# Tuning a nanobody against a DUF2188 domain

Our starting design is a nanobody that lies side-on against a DUF2188 domain-containing protein from Phenylobacterium, gripping a helix and the neighbouring strands with both its framework and its CDR loops. The structures and binding effects we discuss are a model's predictions, presumably sensible but never measured.

The target: MSALIHFIVARSRHGWAVNVEADLLSEHADVREAREEAAMLAEATKRAGYASRFVDLSCEPPRDVEA

The starting nanobody: QVQLQESGGGLVQAGGSLRLSCAASGSIHDSDLITWYRQAPGKQREWVATMSNGDELYYASSVEGRFTLSRDNAKNTVYLQMNSLKPEDTAVYYCNLFEEGQSYWGQGTQVTVSS

Backbone model:
């Protein structure tokens, strides 16, 4: 069973970041744009055959990306 | 380790067209996601378009109807056909390959659209 892949929206110093797991993909000034991207990527990943999930952390404090 | 090389950027007048290429050093599988992002001067990198499962295509609303993804498996290359270009499309365009939990980035190619 494949590992579940997470597409994450979280607050950052420059707005709202979109990550896949620990990797920063993009940042947006408008949280709605970040949510749209992350949800779309999670759906695209599911259609590619992975287990995938959109995780919205935009209401939580900014988090650092682990190395 | 996959390496990506973007090409095809340049200077074009508004209303014009360009085709960007993202060439991978190894095979691109149907389970891979190929995504284009772009970063305009002074702005953060933003999502443009994603290809998944070989033929599932997704576009940001700002480019839908104008940009088209395609691929050539024999060349391990994904293309971004950009039509009806606008000055706001000016940016460095980056290709991202997501494969088995790992994200790989190219170096970027500059697209400049003059009015």
């Amino acid at each position: 069973m494949s590992a579940l892949i997470h597409f994450i929206v979280a607050r950052s110093r420059h707005g709202w970041a979109v990550n896949v797991e620990a990797d920063l993909l993009s940042e947006h000034a408008d949280v709605r744009e970040a949510r749209e991207e992350a949800a779309m990527l999670a759906e695209a990943t599911k259609r590619a055959g992975y287990a995938s999930r959109f995780v919205d952390l935009s209401c939580e404090p900014p988090r650092d990306v682990e190395a | 380790q996959v390496q990506l090389q973007e090409s095809g950027g340049g200077l074009v007048q508004a209303g014009g067209s360009l085709r960007l290429s993202c060439a991978a050093s190894g095979s691109i599988h149907d389970s891979d996601l190929i995504t284009w992002y772009r970063q305009a001067p002074g702005k953060q990198r933003e999502w443009v378009a994603t290809m998944s499962n070989g033929d599932e295509l997704y576009y940001a609303s700002s480019v839908e109807g104008r940009f088209t993804l395609s691929r050539d498996n024999a060349k391990n290359t994904v293309y971004l056909q950009m039509n009806s270009l606008k000055p706001e499309d000016t940016a460095v365009y980056y290709c991202n390959l997501f494969e088995e939990g790992q994200s790989y980035w190219g170096q970027g190619t500059q697209v400049t659209v003059s009015s």

We number each chain sequentially, without an antibody scheme. In the binder's framework, Arg45 hydrogen-bonds to the target's backbone at Leu24, Leu25 and Glu27, while Tyr37 and Trp47 meet target Glu37 on the helix. CDR2 follows that helix from Met40 to Ala48, CDR1 reaches target Tyr50 just beyond it, and CDR3 lies over the strands.

Each round mutates the best design so far, which we call the parent.

## Round 1: S31N and E100G

We begin with two binder residues near target Tyr50. Ser31 in CDR1 rests against it and hydrogen-bonds to it through the backbone, while Glu100 in CDR3 only grazes it.

The pair is predicted to be beneficial, and we keep both. Asn31 now contacts target Ala48, Gly100 makes little contact, and binder Ser52 loses a hydrogen bond to the helix. Glycine may let CDR3 settle more comfortably, but we cannot separate the two effects.

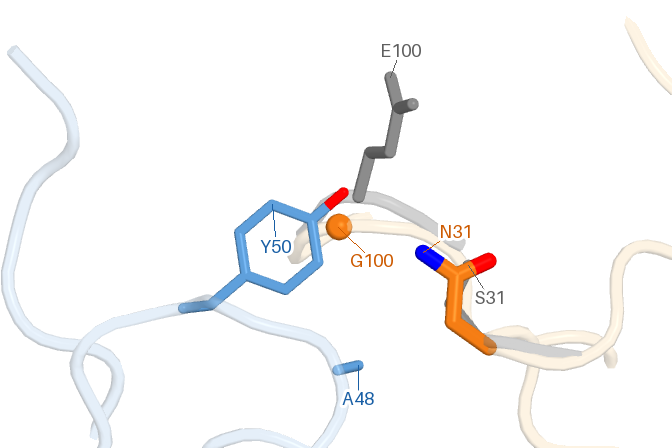
S31N and E100G near target Ala48 and Tyr50, with the old binder laid onto the new pose, old side chains gray, new ones orange and target residues blue. In every panel, a dashed line is a polar contact in that particular model; some don't hold up in repeat predictions, and the text doesn't count them.

## Round 2: G100W

That new glycine, which skims target Ile5 and Tyr50, now becomes tryptophan. This variant is predicted to bind worse. It has no reliable pose, so we can only suspect that the loop needs glycine's small size or flexibility.

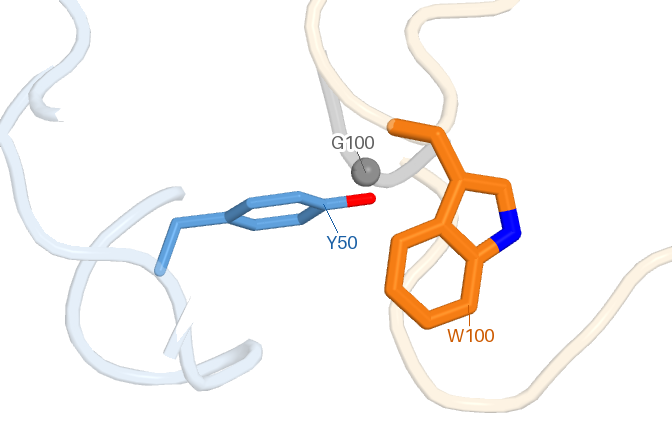
G100W beside target Tyr50.

## Round 3: Y58S and S103D

Tyr58 in CDR2 lies against target Met40, and Ser103 in CDR3 brushes target Leu25. Changing them to serine and aspartate gives a far poorer predicted binder, with no trustworthy placement. Stripping an aromatic cover from methionine could be costly, as could putting a charge beside leucine.

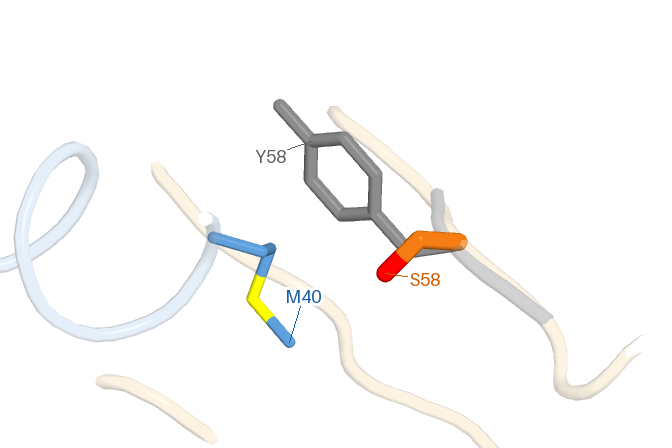
Y58S near target Met40, with the variant laid onto the parent's pose.

## Round 4: L33G and F98H

Next, glycine replaces CDR1's Leu33, which touches target Ala44, and histidine replaces CDR3's Phe98, which covers target Ile5, Phe7 and Val20. Together they are predicted to be strongly deleterious, and the pose is uncertain. Both remove hydrophobic surface facing nonpolar partners, so either could be responsible.

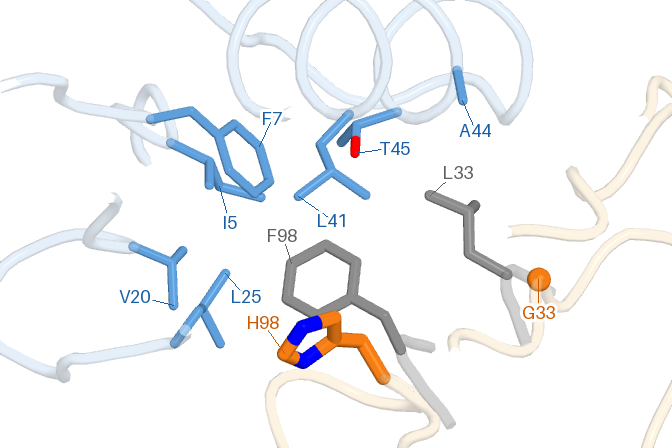
L33G and F98H laid onto the parent's pose, among target Ile5, Phe7, Val20 and Ala44.

## Round 5: G100I

We return to binder Gly100, at the edge of target Ile5 and Tyr50, and try isoleucine. Predicted binding worsens, with no dependable pose to inspect. An aromatic and a branched side chain have now both lost to glycine, which suggests limited room or a demanding backbone shape.

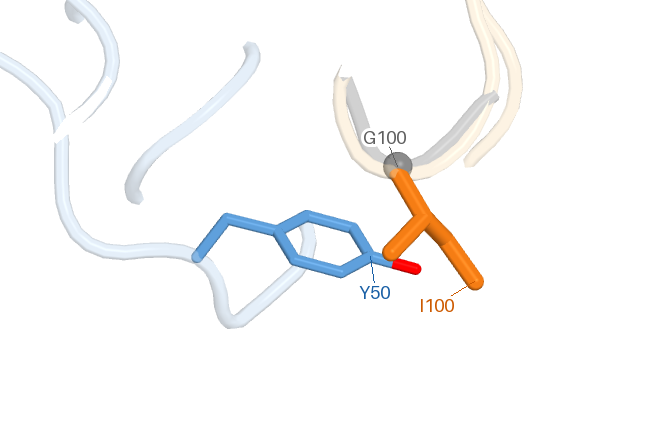
G100I near target Tyr50, with the variant laid onto the parent's pose.

## Round 6: S52N and G101P

Ser52 in CDR2, now hardly touching target Ala44, becomes asparagine. Gly101 in CDR3, in equally faint contact with target Ile5, becomes proline.

The result is a better predicted binder and our new parent. Asn52 hydrogen-bonds to the backbone of target Ala44. Binder Leu33 picks up target Thr45, binder Tyr58 picks up target Ala44, and binder Thr50 shifts from target Met40 to Leu41. Proline adds little contact but may stiffen its loop, so the credit stays unassigned.

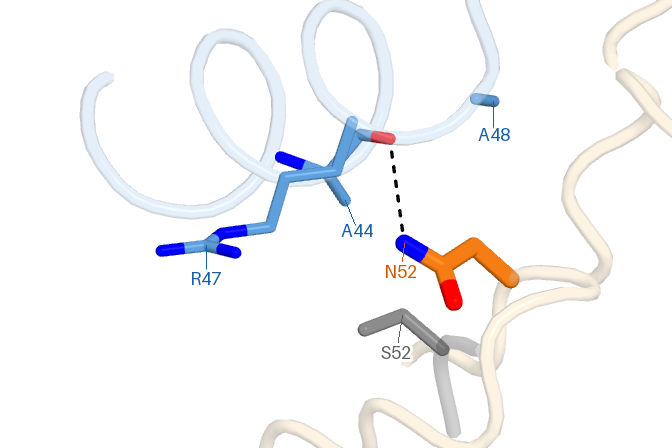
S52N beside target Ala44, Arg47 and Ala48.

## Round 7: L33T

Binder Leu33, now resting on target Ala44 and Thr45, changes to threonine. This single mutation is predicted to be strongly deleterious. No convincing pose emerges, but a shorter, more polar side chain probably cannot fill leucine's place against the helix.

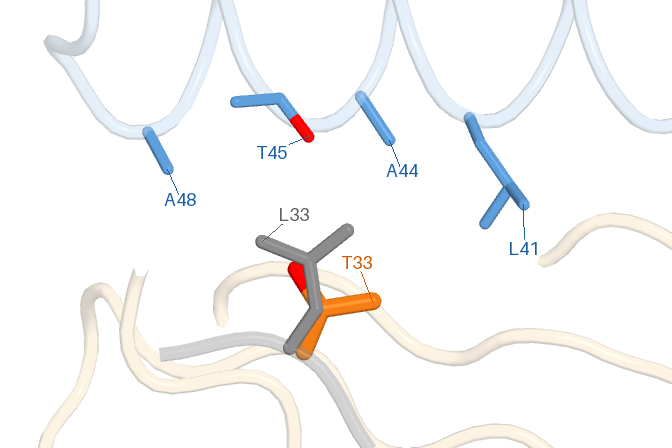
L33T facing target Leu41, Ala44, Thr45 and Ala48.

## Round 8: N31S and E99R

Binder Asn31, against target Ala48 and Tyr50, reverts to serine, while Glu99 in CDR3, just within reach of that tyrosine, becomes arginine. The combination is predicted to be neutral, so the parent stays. Ser31 contacts and hydrogen-bonds to target Tyr50, perhaps a fair exchange for asparagine's contacts, and Arg99 remains peripheral.

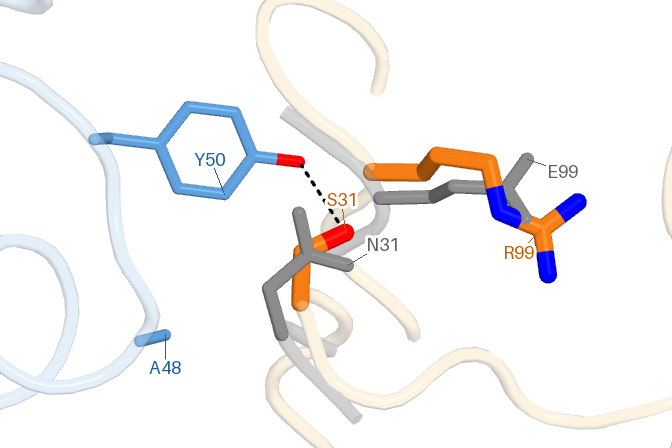
N31S and E99R near target Ala48 and Tyr50.

## Round 9: T50M

Thr50 in CDR2 sits on target Leu41. With methionine there, the nanobody is predicted to bind worse. Met50 reaches target Leu41 and Ala44, but binder Asn52 loses its hydrogen bond. The longer side chain may disturb how CDR2 seats, despite the added contact.

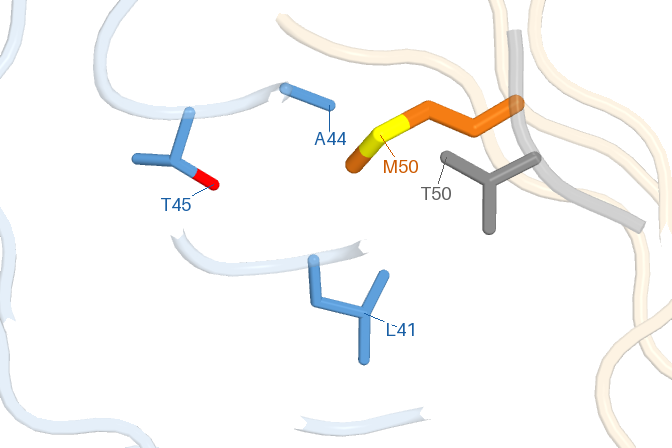
T50M against target Leu41, Ala44 and Thr45.

## Round 10: T50F

What about phenylalanine in place of that same threonine on target Leu41? We get a far poorer predicted binder, whose placement is unresolved. Taken with methionine, this suggests a tight space where a rigid ring is even harder to fit than a flexible chain.

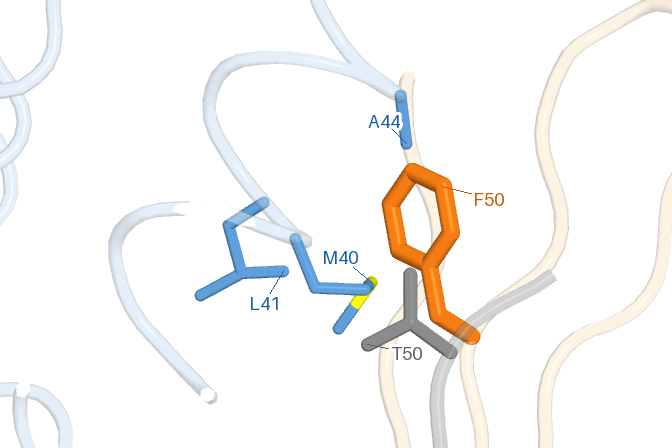
T50F near target Met40, Leu41 and Ala44.

## Round 11: E56W

Glu56 in CDR2 lies against target Arg47 and forms a salt bridge with it. Substituting tryptophan is predicted to be deleterious. The ring contacts target Glu43 and Arg47, and binder Thr50 regains target Met40, but this packing apparently does not repay the lost charge pair.

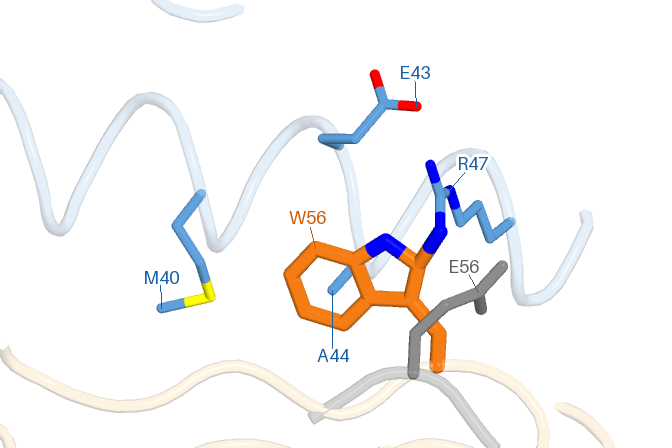
E56W among target Met40, Glu43, Ala44 and Arg47.

## Round 12: F98L

Now leucine replaces binder Phe98, which spans target Ile5, Phe7 and Val20. The variant is predicted to bind better and becomes the parent.

Leu98 retains only target Phe7. Binder Thr50 moves from target Leu41 to Met40, binder Leu33 leaves target Thr45, and binder Asn52 loses its hydrogen bond. These contacts do not explain the gain, though a smaller hydrophobic residue might let the surfaces meet with less strain.

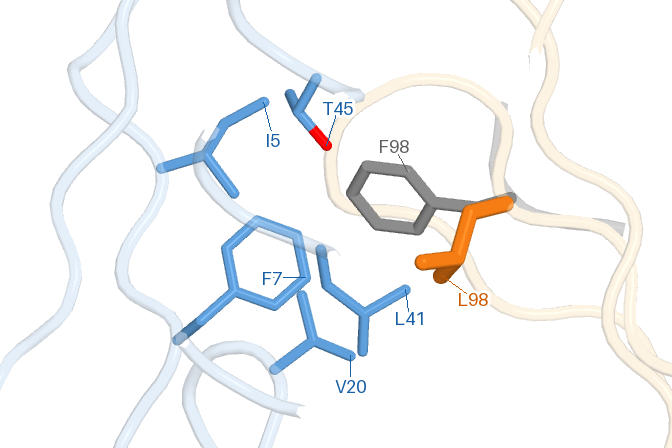
F98L among target Ile5, Phe7, Val20, Leu41 and Thr45.

## Round 13: N31F

Binder Asn31 touches target Ala48 and Tyr50, hydrogen-bonding to the latter. Phenylalanine here makes a poorer predicted binder. The ring finds no lasting partner. Binder Asp32 and Asn53 gain hydrogen bonds, but binder Gly100 loses its backbone bond to target Tyr50, and binder Gln44 and Pro101 lose contacts too. The bulk seems to force an unhelpful rearrangement.

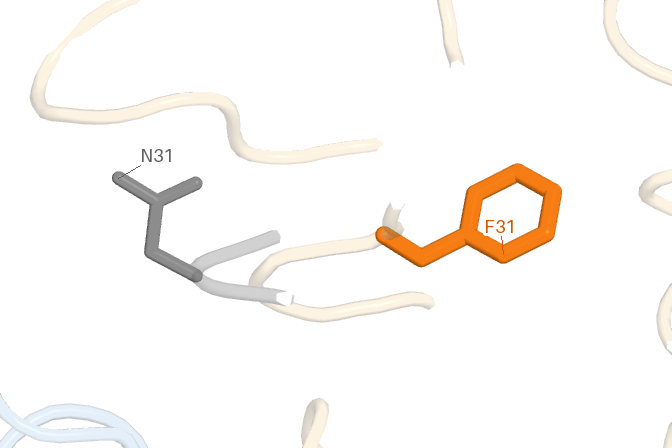
N31F, with the old binder laid onto the new pose and no target residue close enough to draw.

## Round 14: N52L

Binder Asn52 by now only grazes target Ala44 and Arg47, and we swap it for leucine. The mutation is predicted to be strongly beneficial, and we carry it forward. Leu52 nestles against target Ala44, Arg47 and Ala48. Two alanines and an arginine's hydrocarbon stem offer a largely nonpolar surface, which probably suits leucine better than an amide that has lost its partner.

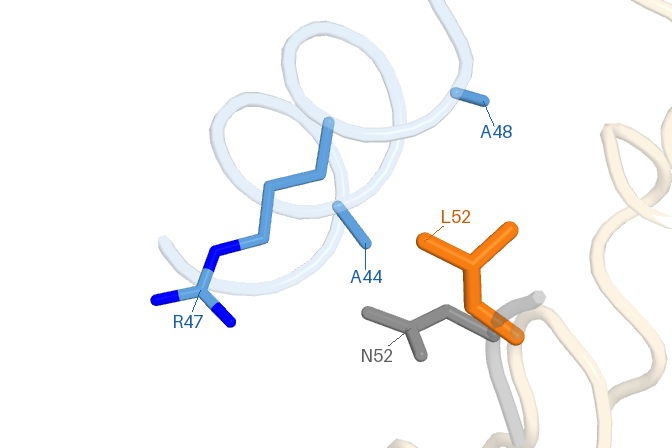
N52L beside target Ala44, Arg47 and Ala48.

## Round 15: L52Y and E56N

Tyrosine takes over that patch from binder Leu52, while asparagine replaces binder Glu56, the salt-bridge partner of target Arg47. This design is predicted to bind worse. Tyr52 contacts target Arg47 and Ala48 and hydrogen-bonds to the arginine's backbone, but gives up Ala44. Asn56 scarcely reaches the arginine. Either the altered packing or the missing salt bridge could account for the loss.

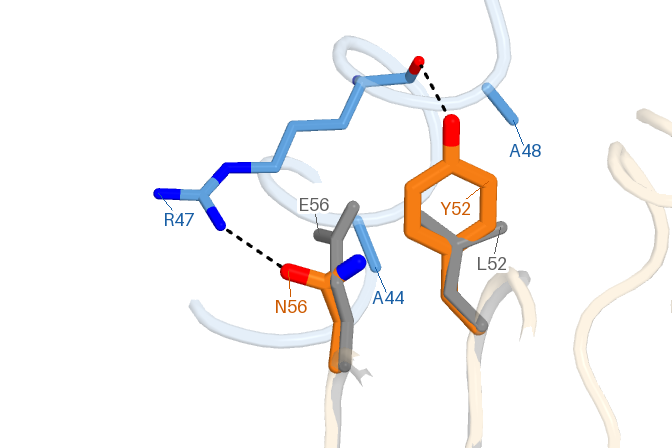
L52Y and E56N near target Ala44, Arg47 and Ala48.

## Round 16: E99R

Binder Glu99, still skimming target Tyr50, becomes arginine, this time alone. Predicted binding is essentially unchanged, and we keep glutamate. Arginine's contact is just as faint, so charge here seems to matter little.

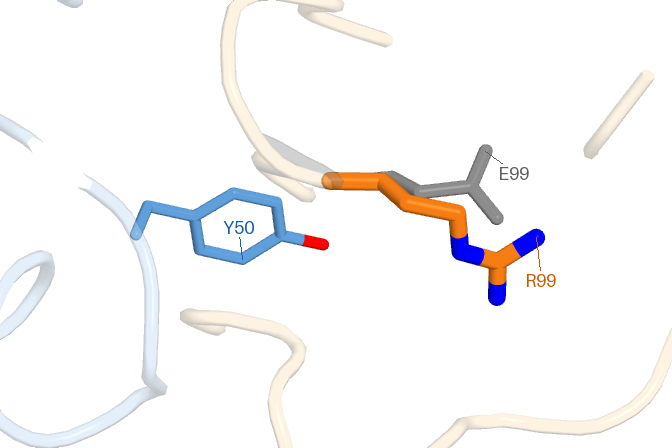
E99R near target Tyr50.

## Round 17: P101A

Binder Pro101 now rests on target Ile5. Changing it to alanine is predicted to be neutral, and proline stays. Alanine makes the same contact, suggesting that the ring's rigidity is dispensable in this parent.

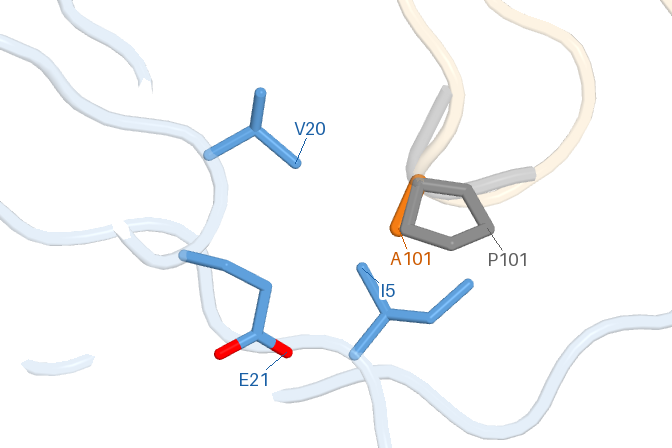
P101A near target Ile5, Val20 and Glu21.

## The resulting design and what this target wants

Our best design comes from round 14 and carries S31N, S52L (by way of asparagine), F98L, E100G and G101P. It is predicted to bind far better than the start, with a confidently modelled interface.

Its sequence: QVQLQESGGGLVQAGGSLRLSCAASGSIHDNDLITWYRQAPGKQREWVATMLNGDELYYASSVEGRFTLSRDNAKNTVYLQMNSLKPEDTAVYYCNLLEGPQSYWGQGTQVTVSS

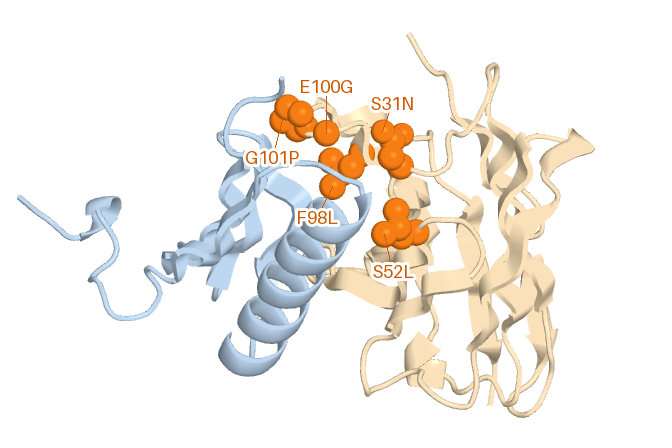
The final complex, with the target pale blue, the binder pale orange and side chains that differ from the start as orange spheres.

In the model, the binder's framework supplies a base through Tyr37, Gln44, Arg45, Trp47 and Trp105, although no round tests these residues.

Along the target's helix, the predictions favor leucines at binder positions 33 and 52, a compact threonine at 50, and glutamate at 56 to pair with target Arg47. Binder Tyr58 over target Met40 also looks worth keeping, though it changes only as part of a pair.

Over the strands, they favor leucine at binder position 98 against target Phe7, followed by glycine at 100 and proline or alanine at 101. Binder position 31 seems to suit a small polar residue, and 99 accepts either charge.

They argue against bulk at binder positions 31, 50 and 100, against shrinking Leu33, and against giving up the salt bridge. Overall, they reward side chains sized to the target's nonpolar patches, even when a larger one would touch more of the surface.